The target is the ChsH2 rubredoxin-like zinc ribbon domain-containing protein from a Thorarchaeota archaeon.

Target sequence: MSNIRIKASKCQECDKVIVPPRDLCPYCRHKSTGTNLIELRNEGEVLSFTELHKPPEGFNSPLKMALVKLEYDAVVLCLGAEDFNSQVEIGSLVNLTYDSEGRVRFSLE

Starting minibinder sequence: QEELDFGPNLSDKTAKEFDKIVRLLESGEISLEEAIKRIKKMKRKITDPEDKKWVYLSLAMLIAYVAQKNGKKPIKVDFDDYGLN

Predicted structure:
Amino acid sequence: MSNIRIKASKCQECDKVIVPPRDLCPYCRHKSTGTNLIELRNEGEVLSFTELHKPPEGFNSPLKMALVKLEYDAVVLCLGAEDFNSQVEIGSLVNLTYDSEGRVRFSLE
Amino acid sequence: QEELDFGPNLSDKTAKEFDKIVRLLESGEISLEEAIKRIKKMKRKITDPEDKKWVYLSLAMLIAYVAQKNGKKPIKVDFDDYGLN
Repeated sequence: MSNIRIKASKCQECDKVIVPPRDLCPYCRHKSTGTNLIELRNEGEVLSFTELHKPPEGFNSPLKMALVKLEYDAVVLCLGAEDFNSQVEIGSLVNLTYDSEGRVRFSLE
Repeated sequence: QEELDFGPNLSDKTAKEFDKIVRLLESGEISLEEAIKRIKKMKRKITDPEDKKWVYLSLAMLIAYVAQKNGKKPIKVDFDDYGLN
């Protein structure tokens, strides 16, 4: 399996790392010229976890979701892998991948 | 205080509006019930189909996070409980 890299942007003003990459930093509202594109390791730690029942059309049901902390304290809202059936807790170590639609998915490490 | 971005998959315009509501909730100016009400109103104005989908995913994560911070650990969110379906 190849090493997956997670695309991110780094704010030139506050140094926060944002996933997915954005032109505006949500923490200090800078313009696009204030961020740089970088890549992160796909390893992370679960900060918060939930399941959404009756998700919008186009998502698997029930939809597992997590806030995951990555390298440089970047936080990403990501979906559980579609075949993911393991228990997740706060503090679980996970790996991130992109699905066929470009969405970030997590699975246990 | 740690600030989290609950709208990372939203367009910049929608994320900005969502973040304003989250900041009011975190400061205590509005309740979670009021935040949900405002996010419902915001969703009705969204024209981007992906933002329409992701705003409720962001809302679900926010609800779960608030419960977690209050010493509870909900493992599921059902929008029927909030009058959203």

Every structure and every change in binding described here comes from a computer prediction, not a measurement.

## Design 1: G7A and Q68W

What do G7A and Q68W do to the starting binder, our first incumbent? G7 makes a backbone hydrogen bond to target R22. Q68 hydrogen-bonds to target S48 and the L47 backbone, and touches I90.

Result: Computed binding goes down. A7 keeps its bond, but W68 retains only target I90, so the lost hydrogen bonds are the likely cost.

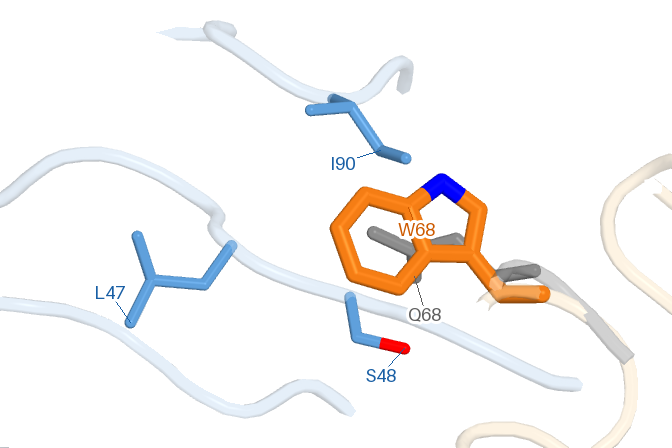
Q68W beside target L47, S48 and I90, with the old side chain gray, the new one orange and target residues blue. Only one of the repeated predictions is pictured each time, with dashes for its possible hydrogen bonds; the text goes by what most predictions agree on, which may be fewer bonds.

## Design 2: P8A and Q68N

How does P8A fare with Q68N? Binder P8 rests on target L77 and makes a backbone hydrogen bond to R22, while Q68 bonds to target L47 and S48.

Result: Computed binding falls. Both new residues only graze the target. Asparagine may be too short to stand in for glutamine, and losing proline may loosen the loop.

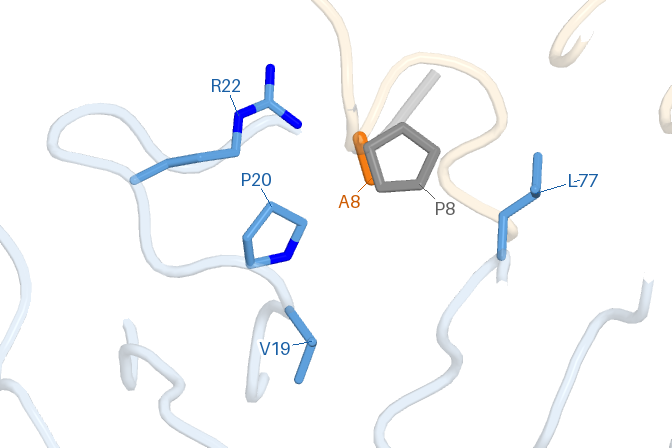
P8A near target V19, P20, R22 and L77.

## Design 3: E50Q and Q68I

What about E50Q and Q68I, both in helix 3? E50 just brushes target R103, whereas Q68 engages target L47, S48 and I90.

Result: The pair lowers computed binding. Q50 has no lasting contact. I68 still touches target S48 and I90 but cannot hydrogen-bond through its side chain, suggesting that packing alone is insufficient here.

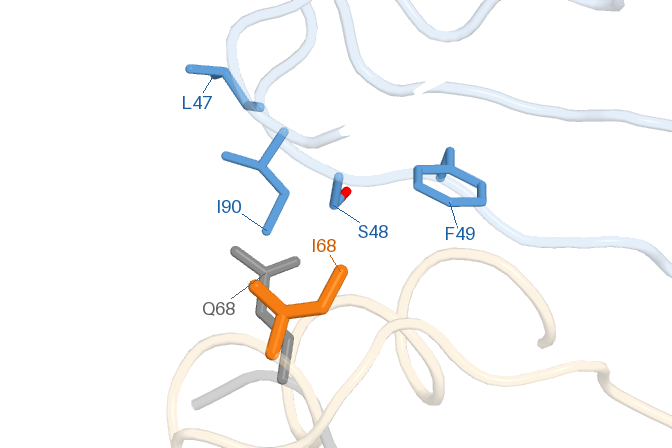
Q68I beside target L47, S48, F49 and I90.

## Design 4: D19S and N85Q

Do D19S and N85Q make a difference? Binder D19, in helix 1, skims target R29, and the terminal N85 skims target K54.

Result: Computed binding is about level, and the incumbent stays. S19 settles against target P26, while Q85 remains peripheral.

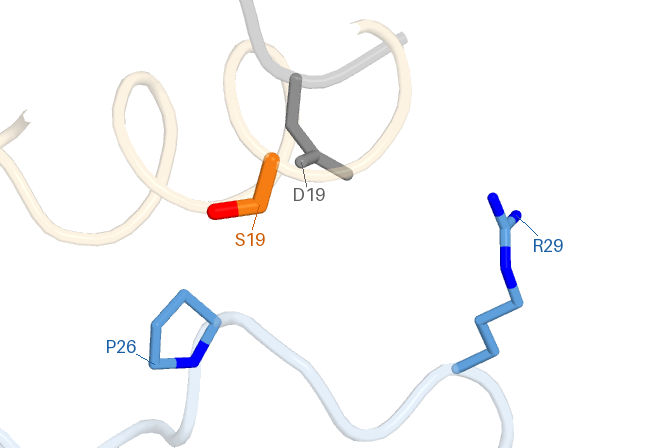
D19S near target P26 and R29.

## Design 5: L4V and L57I

What follows from L4V and L57I? L4, in the binder's strand, touches target V75. L57, in helix 3, covers target L52, P56, F59, L63 and M65.

Result: Computed binding holds steady, and neither mutation is kept. V4 shifts to target L67, and I57 keeps the patch except for L52. Both swaps preserve hydrophobic character, which may explain the tolerance.

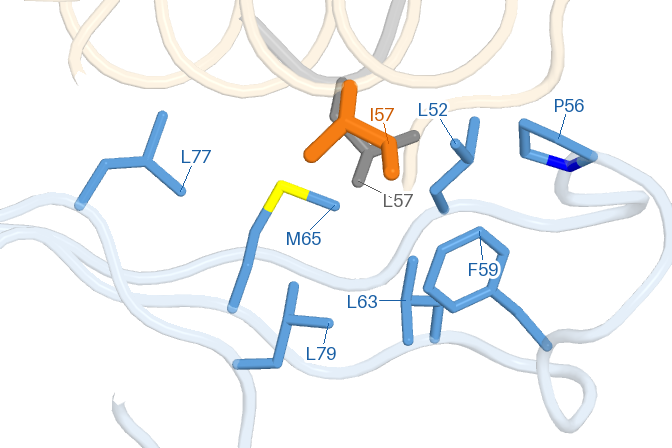
L57I among target L52, P56, F59, L63 and M65.

## Design 6: K53L and Q68Y

How do K53L and Q68Y compare with the incumbent? Binder K53 lies on target P56 and F59, near the similarly charged R103. Q68 bonds to target L47 and S48.

Result: Computed binding drops. L53 keeps the packing without the charge, but Y68 touches only target I90. The missing hydrogen bonds probably outweigh any relief from repulsion.

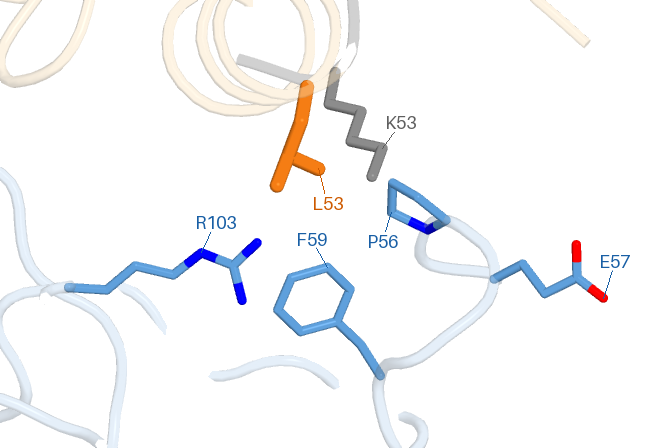
K53L near target P56, F59 and R103.

## Design 7: D12I and M61Q

What happens with D12I and M61Q? D12 forms a salt bridge with target R22 and touches L24. M61, in helix 3, nestles among target S48, F49, T50, M65, A66, L67 and L77.

Result: Computed binding goes down. I12 loses the salt bridge. Q61 hydrogen-bonds to target S48 and the A66 backbone but packs less widely, perhaps a poor trade in a largely hydrophobic site.

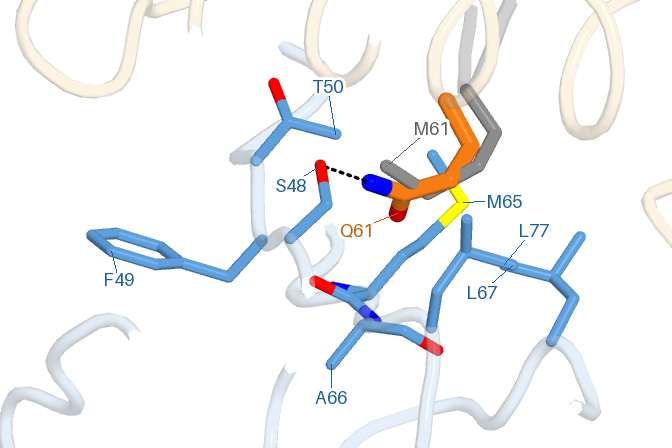
M61Q among target S48, M65, A66, L67 and L77.

## Design 8: M61F and A64P

Where do M61F and A64P lead? M61 occupies the site between target F49 and L67, and A64, a helical turn away, touches target T50.

Result: Computed binding declines. Both replacements keep the same partners, though some contacts elsewhere disappear. Proline may distort the helix, or the rigid phenylalanine ring may fit less comfortably than methionine.

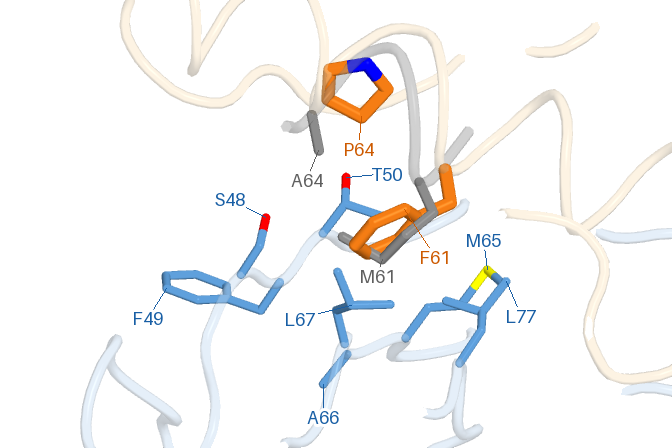
M61F and A64P against target F49, T50, M65 and L67.

## Design 9: N9E and A64L

What is the effect of N9E with A64L? Binder N9 lightly brushes target P20, R22 and L77, and A64 sits against target T50.

Result: Computed binding falls sharply. E9 only grazes target R103. L64 still meets target T50, but binder M61 loses target F49 and T50, suggesting that the larger side chain props the helix away.

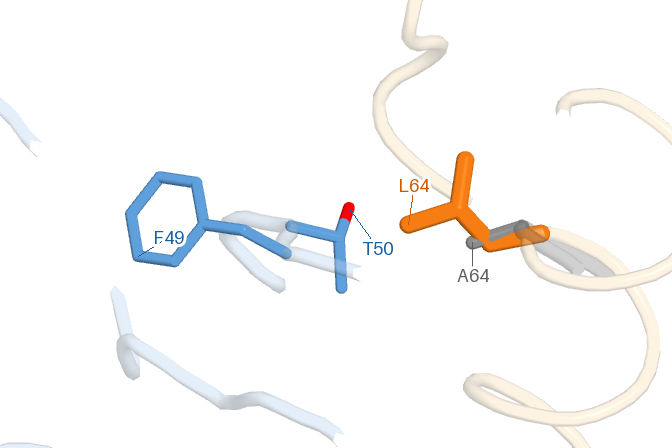
A64L beside target F49 and T50.

## Design 10: L4I and K76E

How does the binder respond to L4I and K76E? L4 contacts target V75, and K76, in a loop, leans on target H53.

Result: Computed binding goes up, making this the incumbent. I4 moves onto target L67, and binder Y56 gains target P56. E76 has no stable partner, and binder V77 loses its backbone bonds to the target, so the contacts do not readily explain the gain.

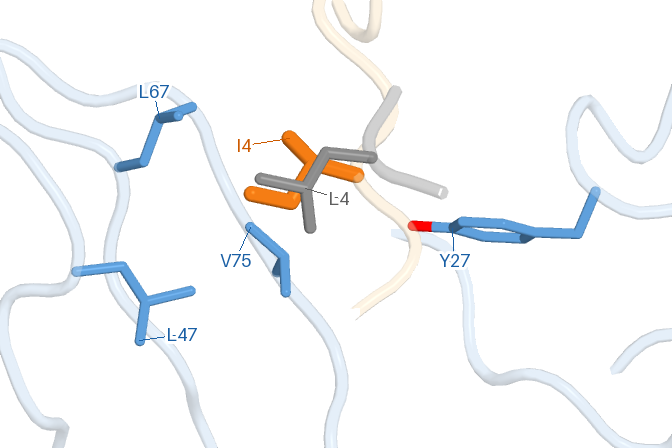
L4I near target Y27, L47, L67 and V75.

## Design 11: M61L and E76L

What do M61L and E76L bring? M61 spans the target strands carrying F49, A66 and L77, while E76 makes no lasting contact.

Result: Computed binding is lower. L76 reaches target E51 and H53, but L61 loses target S48, F49 and T50. Branched leucine probably lacks methionine's reach.

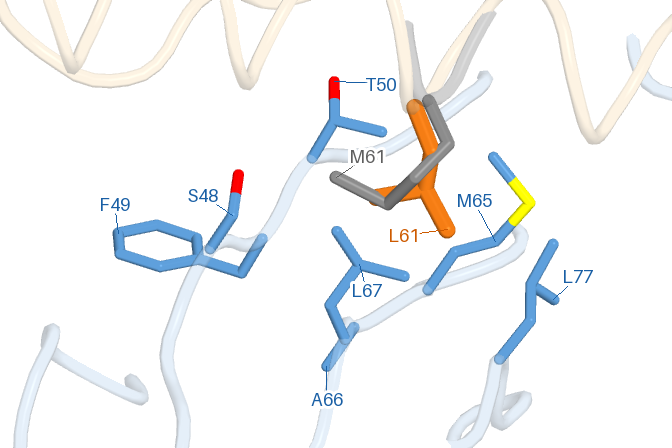
M61L among target S48, F49, T50, M65 and L67.

## Design 12: E3H and D5I

What if E3H and D5I replace two acidic residues in the binder's strand? E3 touches target Y27, and D5 touches target P26 and Y27.

Result: Computed binding rises, and both mutations join the incumbent. H3 pairs backbone to backbone with target D73 and V75, bonds to the V17 backbone, and touches K16 and Y27. I5 pairs likewise with target V75 and L77 and rests on I18 and V19. The binder effectively extends a target sheet, which plausibly outweighs several lost bonds to target R22.

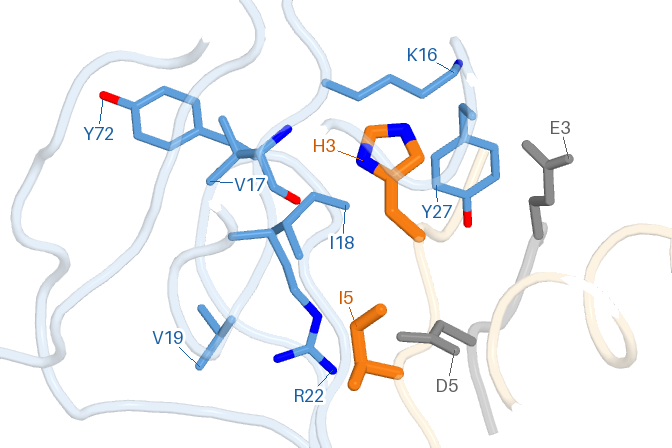
E3H and D5I near target K16, V17, I18, V19 and Y27.

## Design 13: F6W and E50W

How do two tryptophans, F6W and E50W, fare? F6 touches target L67, and E50 now forms a salt bridge with target R103.

Result: Together they bring computed binding down. W6 keeps its partner, and W50 lies on target F59 and R103. Losing the salt bridge may be the cost, along with lost packing by binder E2.

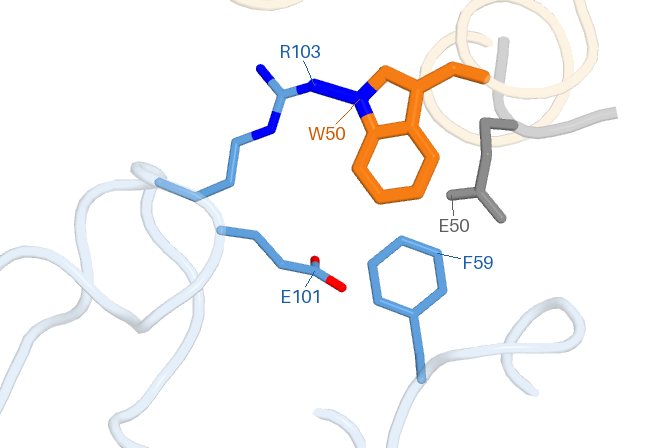
E50W near target F59, E101 and R103.

## Design 14: A15S and L24F

Do A15S and L24F, in the binder's first helix, matter? A15 grazes target R22, and binder L24 has no consistent target partner.

Result: Computed binding decreases. Neither new residue engages the target firmly, so their own contacts offer no explanation. An indirect shift is possible, since binder E2 loses its salt bridge to target K69.

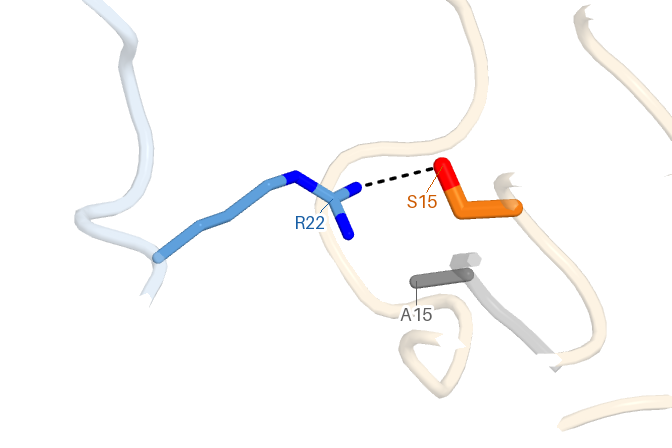
A15S beside target R22.

## Design 15: K53Y and Q68I

What comes of pairing K53Y with Q68I? K53 lies on target P56 and F59 and now bonds to the E57 backbone. Q68 still bonds to target L47 and S48.

Result: Computed binding drops steeply. Y53 preserves lysine's contacts, whereas I68 scarcely reaches the target, again pointing to position 68 as a likely cause.

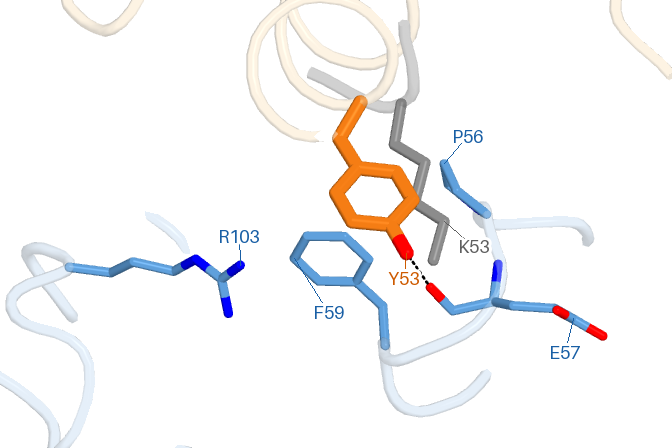
K53Y near target P56, E57, F59 and R103.

## Design 16: Y56K and L57I

What about the neighbors Y56K and L57I? Binder Y56 touches target P56, and L57 covers target P56, F59, L63 and M65.

Result: Computed binding goes up, and this design becomes the incumbent. I57 keeps the same partners, while K56 adds target L52 and a hydrogen bond to the target K54 backbone. Lysine's long, polar-tipped chain may suit this edge, though neither mutation is tested alone.

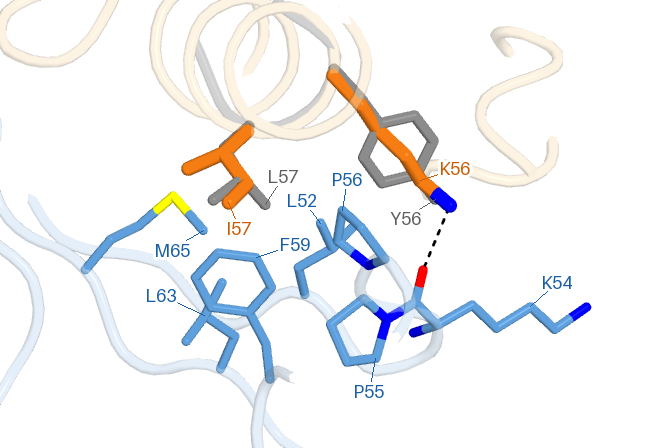
Y56K and L57I beside target L52, K54, P56, F59 and M65.

## Design 17: I5A and Q68M

How do I5A and Q68M play out? I5 rests on target I18 and V19 and pairs with V75 and L77. Q68 bonds to target L47 and S48.

Result: A large fall in computed binding follows. A5 loses both firm packing and strand pairing, and M68 touches target S48 and I90 without hydrogen bonds. Two separate anchors appear to weaken at once.

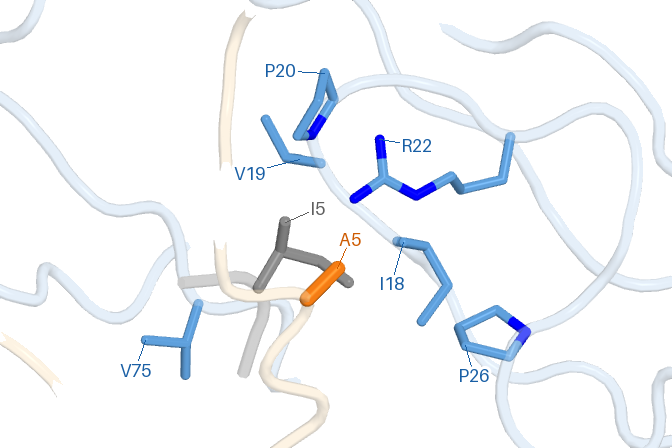
I5A near target I18, V19, P20 and V75.

## Design 18: I5L and N9Y

What changes with I5L and N9Y? I5 holds its strand pairing beside target I18 and V19, and N9 now touches target R103.

Result: Computed binding is essentially unchanged, so the incumbent stays. L5 gives up the pairing and moves to target P26 and Y27. Y9 adds target P20 and a bond to the V104 backbone, which, with restored loop bonds to target R22, may compensate.

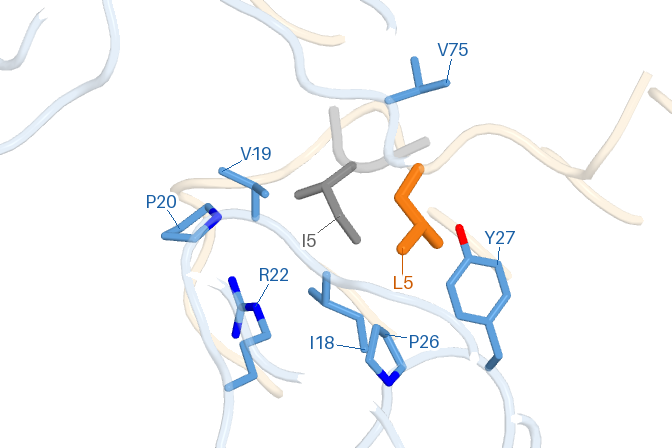
I5L near target I18, V19, P26 and Y27.

## What this target wants

Design 16 is the best overall, with computed binding far above the start. It carries E3H, L4I, D5I, Y56K, L57I and K76E.

Final sequence: QEHIIFGPNLSDKTAKEFDKIVRLLESGEISLEEAIKRIKKMKRKITDPEDKKWVKISLAMLIAYVAQKNGKKPIEVDFDDYGLN

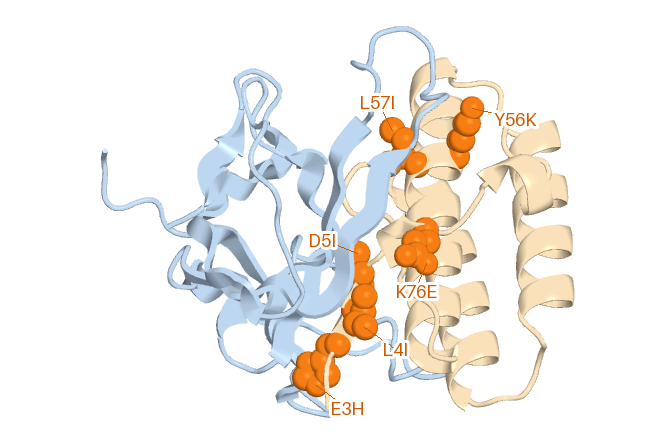
The final complex, with the target pale blue, the binder pale orange and side chains that differ from the start as orange spheres.

Along binder helix 3, the predictions favor flexible methionine at 61, small alanine at 64 and glutamine at 68, whose amide reaches target L47 and S48. Every design altering these positions lowers computed binding, although each carries two mutations. The hydrophobic patch around target F59 suits binder W54 and leucine or isoleucine at 57, with lysine at 56 bonding at its edge.

At the binder's N-terminus, the predictions favor a strand paired with target D73, V75 and L77, carrying histidine at 3 and isoleucines at 4 and 5. Binder E2 and E50 add salt bridges to target K69 and R103, respectively.

The same predictions argue against bulk or proline at 64, alanine at 5, and any side chain at 68 that gives up glutamine's hydrogen bonds.